# Fitting a minibinder to a helical face of a staphylococcal enzyme

A helical surface that mixes hydrophobic side chains with charged and polar ones poses a chemical problem: a binder must cover the greasy groups without stranding the polar ones away from water. Here that surface belongs to a Staphylococcus aminotransferase class I/II-fold pyridoxal phosphate-dependent enzyme, and the binder has 94 residues. All structures and binding outcomes below come from computation, not experiment.

Target sequence: MKVVRKRDDLRSALHTNTKRLREKLKANGIEVLKDSTTHILPVIIGDSQKCKEAAKMLFETFNIYVQAINAPTVKKGTERFRINVTPNHTAEQIDLLVSSIVFVFDQLNIKRSVLVK

Starting binder: SLSIKELFEKMLKEAIEEAGYSESVLEEMRKEREKVDLDEVKSPVALMSVLGTIVINAEKEAGGLSKEKTKEAIKREARRALRIYKKLIKAMNQ

Here is the predicted structure of the unmutated complex.
């Protein structure tokens, strides 16, 4: 079935893009909540003010939209934003997204784990 | 085509020529540059954040950016770095 084959290709591309994003964020010491099956990556900020500022900076500076999720919607100290990954994301777009997030974390003094070299 | 190191040097040169940073900022940028291990940069697009971070850290060290001025400087330098990156990548693909 042609429709089933195209959906399998899209599912594979989505998996590849999600894996790339998750691995690169982890390599830069950015905490992503584990969810083995989703293309929506929750990136932990851990502070409501910084989460709002991070989402704002990503949008205003890099034209990247992420959904900021703060208390009381989530538990205080687990504030996060969610990144939607699509099959149409290119590797370059994923890399730009990671680079933008790393920059934002550093400029807002959002803690990252020790970098592995 | 350019290596990551060559692309970065071109990006840095263009940022300096465009912005006209003060001598004290330029001195701090040289120090910040020395801290960067370009061999660890895995993708050319990551150079945008490397350049932006160098300039912002240098401006903090040289001029003591206030919290409000820092937000404005971040927007300015991130946009400059991204524009320069896109310009140079486009030129390389022609």
């Amino acid at each position: 079935m042609k429709v089933v084959r195209k959906r399998d290709d899209l599912r594979s591309a989505l998996h590849t893009n999600t894996k790339r994003l998750r691995e690169k964020l982890k390599a830069n010491g950015i905490e992503v909540l584990k969810d083995s099956t989703t293309h929506i990556l929750p990136v932990i900020i851990g502070d409501s003010q910084k989460c709002k500022e991070a989402a704002k900076m990503l949008f205003e500076t890099f034209n990247i939209y992420v959904q900021a999720i703060n208390a009381p919607t989530v538990k205080k100290g687990t504030e996060r934003f969610r990144i939607n990954v699509t099959p149409n994301h290119t590797a370059e777009q994923i890399d730009l997204l990671v680079s933008s997030i790393v920059f934002v974390f550093d400029q807002l003094n959002i803690k990252r784990s020790v970098l592995v070299k | 085509s350019l290596s990551i190191k060559e692309l970065f040097e071109k990006m840095l040169k263009e940022a300096i020529e465009e912005a006209g940073y003060s001598e004290s900022v330029l001195e701090e940028m040289r120090k910040e540059r020395e801290k960067v291990d370009l061999d660890e940069v895995k993708s050319p697009v990551a150079l945008m954040s490397v350049l932006g971070t160098i300039v912002i850290n240098a401006e903090k060290e040289a001029g003591g950016l206030s919290k409000e001025k820092t937000k404005e400087a971040i927007k300015r330098e991130a946009r400059r770095a991204l524009r320069i990156y896109k310009k140079l990548i486009k030129a390389m693909n022609q």

Each trial mutates the working design, the best binder so far, and is compared with it.

## Trial 1

Mutating M to P at position 48 has a large positive predicted effect and is carried forward. In binder helix 3, methionine only grazes target F62, L96 and S99, and proline only grazes S99 and F103. Elsewhere, binder I56, L82 and K86 gain packing against target F103, F62 and L96 respectively, while binder I74 leaves F103. The rigid proline may therefore act indirectly, adjusting how the helices sit.

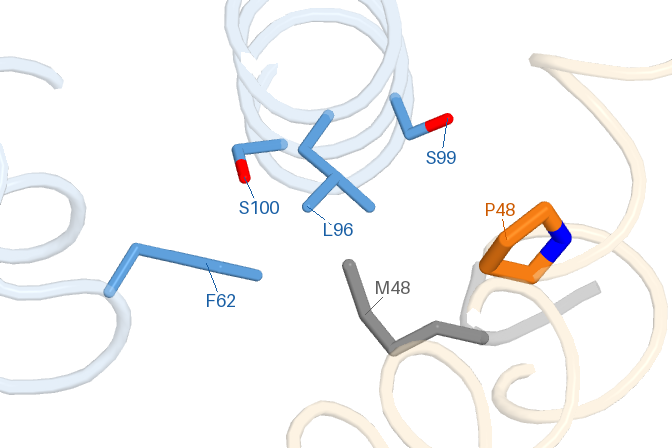
M to P at position 48, with the old side chain gray, the new one orange, and target F62, L96, S99 and S100 blue. Throughout, dashed lines are the polar contacts of just the one model drawn; only those that persist from model to model count as bonds in the text.

## Trial 2

With S to I at position 49, the variant underperforms badly in silico and is dropped. This helix 3 serine lies against target V102 and F103 and hydrogen-bonds to D106. Isoleucine yields no reliable pose, perhaps because it removes the hydroxyl and adds bulk in a tight spot.

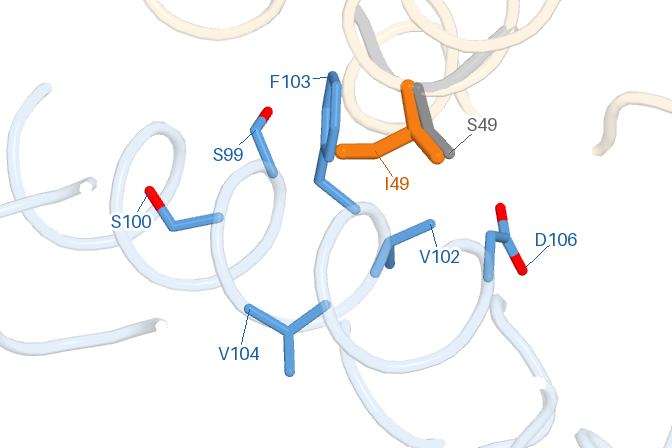
S to I at position 49, overlaid on the earlier pose near target V102, F103 and D106.

## Trial 3

Combining I to F at position 74 with K to G at position 75 is predicted to be harmful, so neither stays. In helix 4, residue 74 extends its packing from target M57 to T61, F62, F103 and Q107, while residue 75 largely releases T61. Binder T53 loses its hydrogen bond to target Q107, and binder I56 leaves F103. The ring may displace its neighbours, or glycine may loosen the helix.

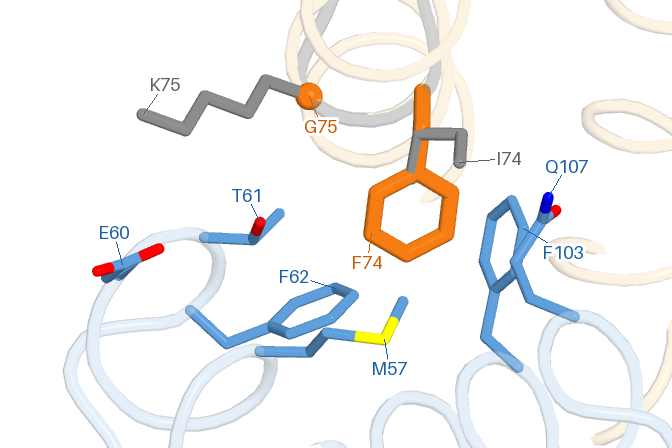
I to F at position 74 and K to G at position 75, near target M57, T61, F62, F103 and Q107.

## Trial 4

For K to L at position 42 plus T to L at position 53, the predicted effect is strongly negative, and both are discarded. Beforehand, binder K42 brushes target A27 from a loop, and binder T53 hydrogen-bonds to target Q107 from helix 3. Leucine cannot make that bond, but the variant's placement is too uncertain to assign a cause.

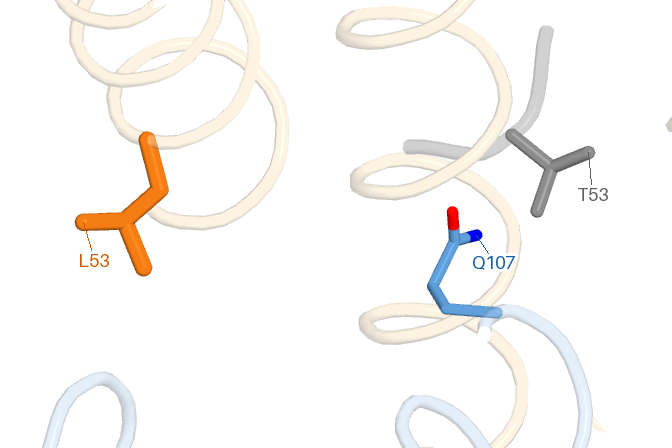
T to L at position 53, overlaid on the earlier pose beside target Q107.

## Trial 5

A variant with E to K at position 61 and K to R at position 90 outperforms the working design in silico and replaces it. Residue 61 has no stable target contact in either form. At position 90 in helix 4, lysine has none either, but arginine forms a salt bridge with target E92. Its guanidinium group suits a carboxylate and plausibly explains the gain, though neither mutation is tested alone.

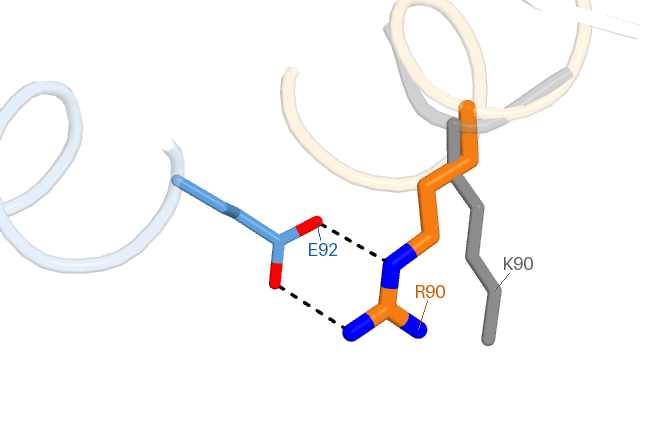
K to R at position 90, beside target E92.

## Trial 6

Together, S to D at position 43 and A to G at position 78 are predicted to be helpful, and both are kept. Where the loop serine skims target N28, aspartate hydrogen-bonds to it and pairs with the positive charge of K24. Glycine in helix 4 gives up most of alanine's packing on target F62 and F103, yet binder I74, R79 and L82 gain contact with target F103, T61 and L96 respectively. The benefit could come from the charge pair, a closer-lying helix, or both.

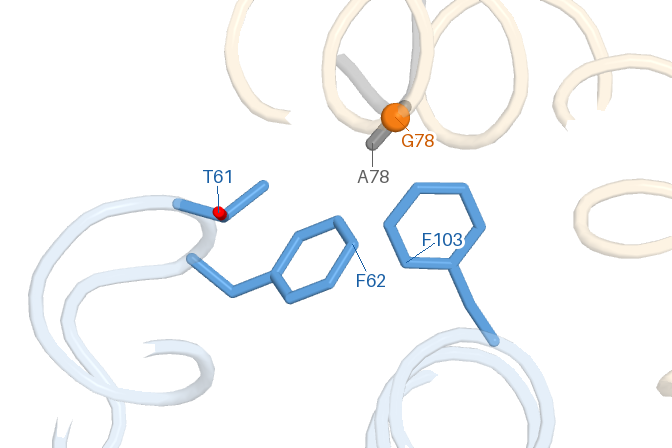
A to G at position 78, near target T61, F62 and F103.

## Trial 7

Changing V to D at position 45 and G to V at position 78 is predicted to be very harmful, and the pair is rejected. Binder V45 packs against target D95 and V98, its backbone bonding to S99. Aspartate instead pairs with target K24 in a shifted pose, and binder D43 loses its partners. Residue 78 drifts from target F62 and F103 toward L96 and S99. Repulsion from target D95 and crowding by the new valine are both plausible causes.

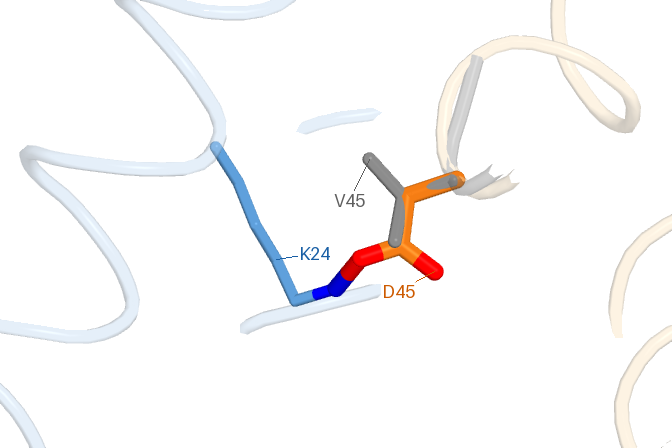
V to D at position 45 beside target K24, with the old binder overlaid on the new pose.

## Trial 8

The variant carrying I to Q at position 74 and Y to Q at position 85 underperforms in silico and is set aside. Residue 74 trades packing on target M57 and F103 for a hydrogen bond to Q107. Residue 85 keeps target L96 and bonds to S99, while packing elsewhere rearranges. The new polar bonds apparently fail to repay the lost hydrophobic cover.

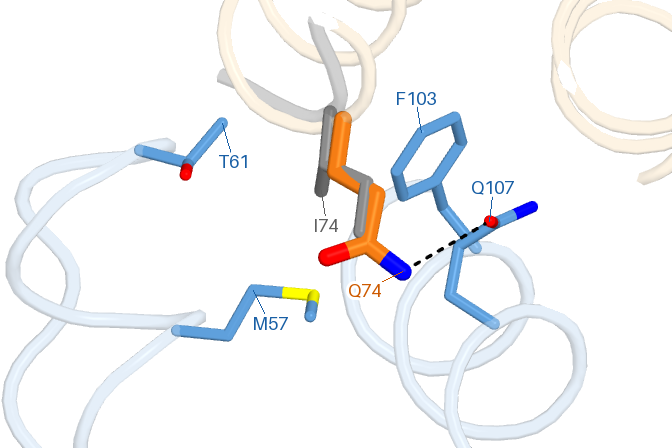
I to Q at position 74, near target M57, T61, F103 and Q107.

## Trial 9

K to Q at position 75 with K to A at position 86 is predicted to be harmless but no better, so the working design stands. Residue 75 moves from target E60 to T61, and residue 86 releases target E92 but retains L96. Neither helix 4 lysine seems essential, despite their acidic partners.

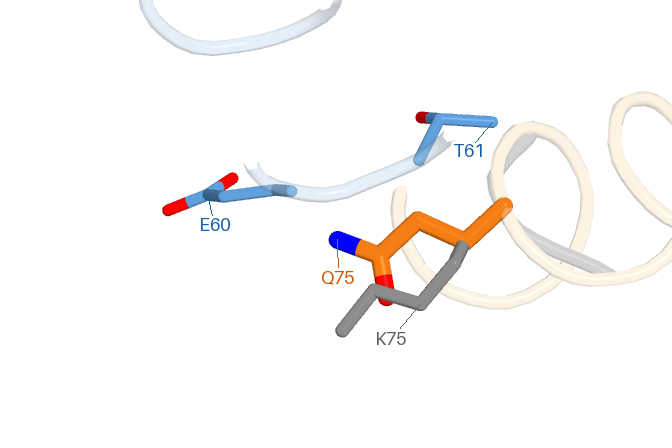
K to Q at position 75, near target E60 and T61.

## Trial 10

The predicted effect of K to Y at position 86 is neutral, and lysine stays. Tyrosine keeps the contacts with target E92 and L96, adds D95 and S99, and hydrogen-bonds to S99 and the target backbone. Binder Y85 loses target L96, however, which may cancel the gain.

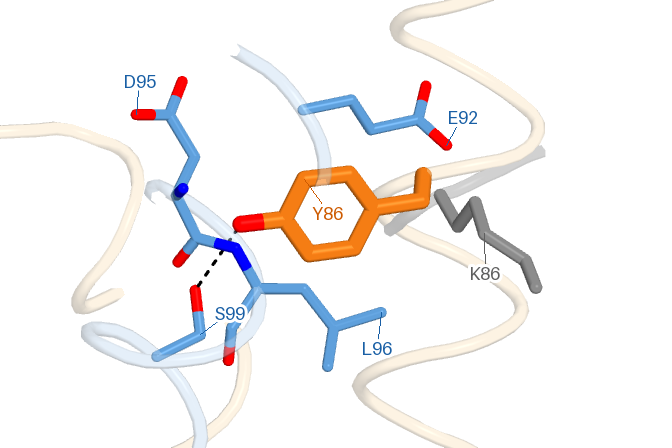
K to Y at position 86, near target E92, D95, L96 and S99.

## Trial 11

Mutating G to I at position 78 has a negative predicted effect, so glycine remains. Isoleucine rests on target F62 and F103, which glycine hardly reaches. Among its binder neighbours, K75 gains target T61, but R79 stops packing there and I74 leaves target M57. Bulk here probably disturbs the seating of helix 4, consistent with trials 6 and 7.

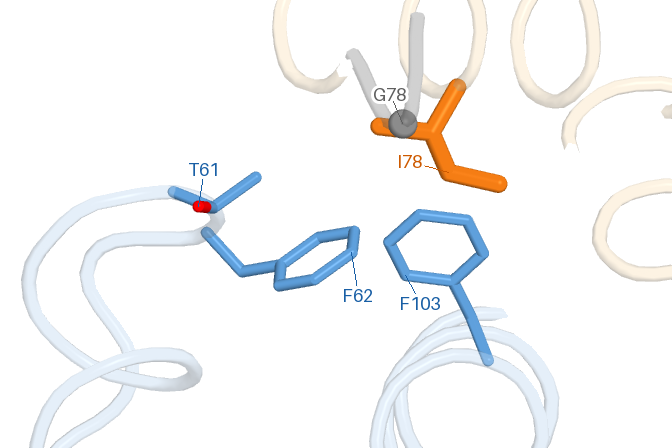
G to I at position 78, near target T61, F62 and F103.

## Trial 12

V to A at position 55 is predicted to be harmless, without improving on the working design. Neither side chain makes lasting contact with the target from helix 3, which likely explains the indifference.

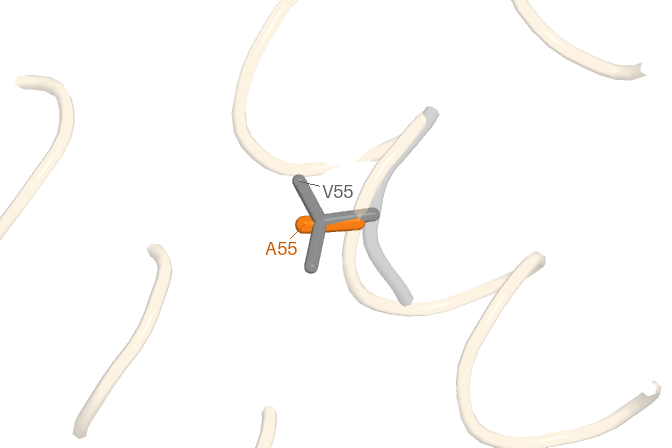
V to A at position 55, with no target residue close enough to draw.

## Trial 13

With K to Q at position 86, the variant performs about equally in silico and is not adopted. Glutamine keeps target L96 and replaces packing on E92 with a hydrogen bond, apparently an even exchange.

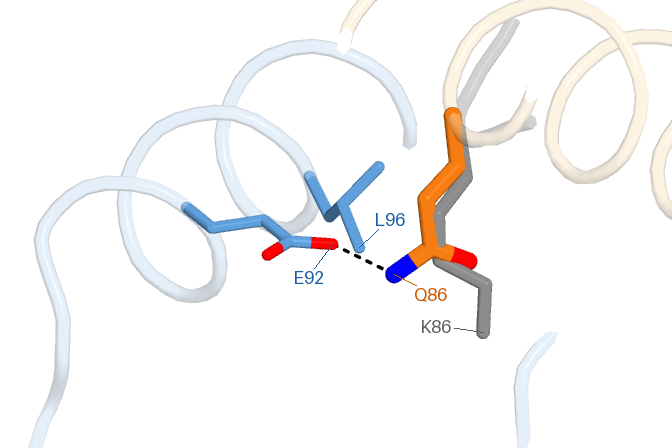
K to Q at position 86, near target E92 and L96.

## Trial 14

Pairing D to L at position 43 with I to M at position 56 has little predicted effect, and neither is retained. Leucine swaps polar bonds to target K24 and N28 for packing on K24 and A27. Residue 56 leaves target F103 and only skims Q107. The loop's salt bridge thus appears replaceable, at least in this combination.

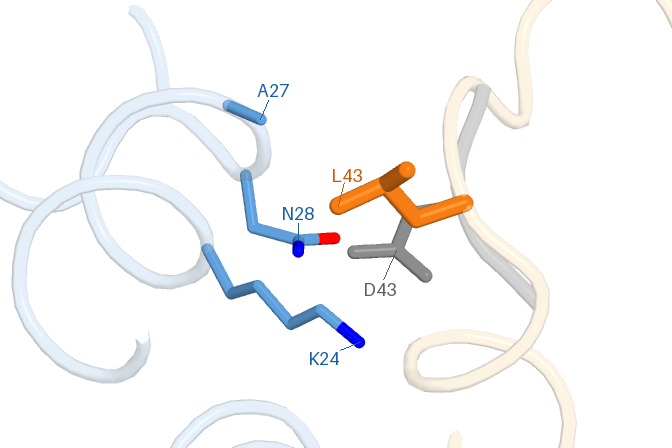
D to L at position 43, near target K24, A27 and N28.

## Trial 15

K to H at position 75 is predicted to be neither helpful nor harmful, and is left out. Lysine lies against target E60, whereas histidine hydrogen-bonds to its backbone. Binder R79 loses its own bond to that backbone, so one donor seems to replace another.

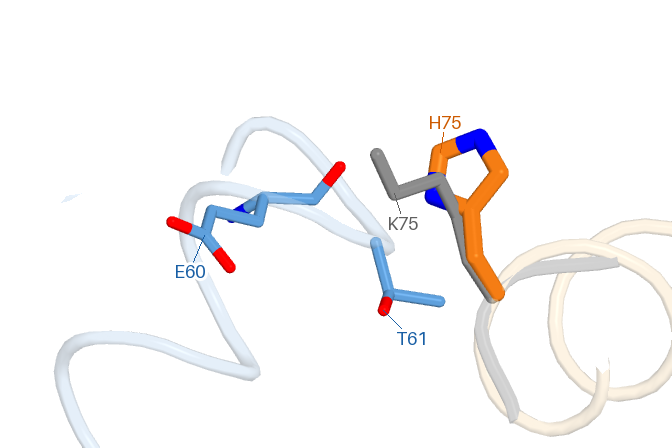
K to H at position 75, near target E60 and T61.

## Trial 16

Changing K to R at position 86 makes little difference in silico, leaving the working design unchanged. Arginine holds target L96 but loses E92, again suggesting that this position need not reach the acid.

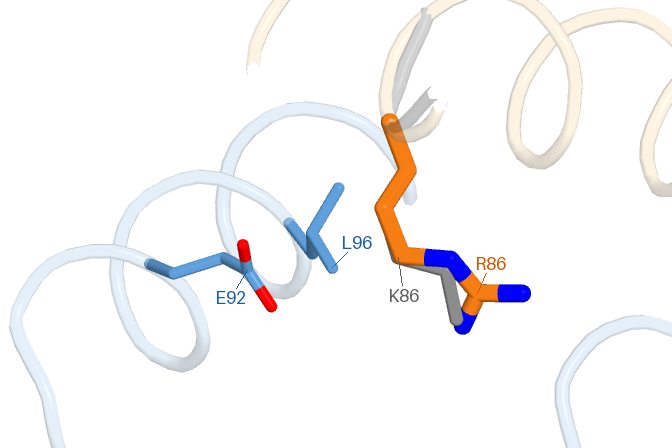
K to R at position 86, near target E92 and L96.

## Trial 17

For K to R at both positions 75 and 86, the predicted effect is neutral, so the lysines stay. Residue 75 adds target T61 to its E60 contact, and residue 86 still meets target E92 and L96. Similar charge and reach probably account for the tie.

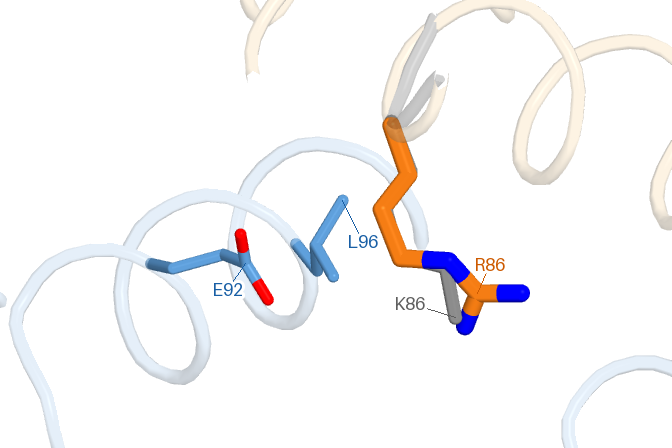
K to R at position 86 in the double mutant, near target E92 and L96.

## Trial 18

I to M at position 56 with L to I at position 82 is predicted to be harmless, with no gain to carry forward. Residue 56 again leaves target F103. Residue 82 keeps target F62 while exchanging L96 for S99, so its preserved hydrophobic character may be enough.

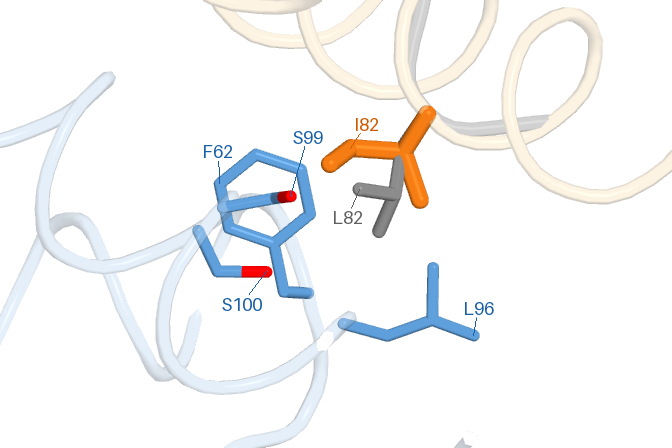
L to I at position 82, near target F62, L96, S99 and S100.

## Trial 19

A variant with V to N at position 45 and S to F at position 49 greatly underperforms in silico and is rejected. Residue 45 loses target V98 and the bond to S99. Residue 49 gives up target V102 and D106 to lie across F62, S99, S100 and F103. The pose shifts, bringing binder D43 near the like charge of target D95. As in trial 2, bulk at position 49 may not fit, though asparagine could share the blame.

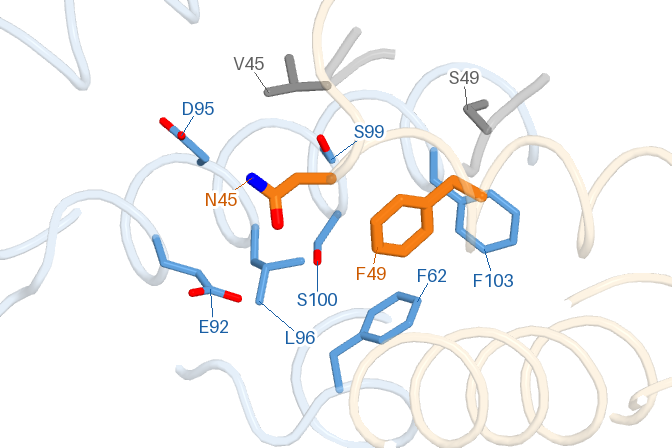
S to F at position 49 and V to N at position 45, near target F62, D95, L96, S99 and F103.

## What the target wants

The best design is the one from trial 6, which far outperforms the start in silico. It carries S to D at position 43, M to P at position 48, E to K at position 61, A to G at position 78 and K to R at position 90, and its interface is confidently predicted.

Final binder: SLSIKELFEKMLKEAIEEAGYSESVLEEMRKEREKVDLDEVKDPVALPSVLGTIVINAEKKAGGLSKEKTKEAIKREGRRALRIYKKLIRAMNQ

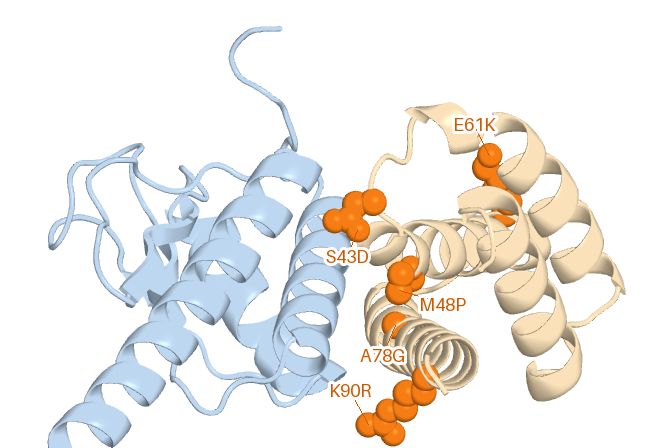
The final complex, with the target pale blue, the binder pale orange, and side chains that differ from the start as orange spheres.

The predictions favor hydrophobic cover over target M57, F62, L96, V98 and F103, supplied by binder V45, I56, I74, L82 and Y85. They also favor proline at position 48 and a minimal residue at 78, probably because these let their neighbours settle against the target.

Around that core, they favor small hydroxyl side chains at binder positions 49 and 53, bonding to target D106 and Q107, and arginine at 90 facing target E92. Position 43 can meet target K24 with aspartate or leucine, and positions 75 and 86 tolerate several side chains.

The changes to avoid are bulk at binder positions 49 and 78 and, judging only from paired mutations, polar residues at 45, leucines at 42 and 53, phenylalanine or glutamine at 74, and glycine at 75. In these models, extra contacts at one position tend not to pay when neighbouring residues lose theirs.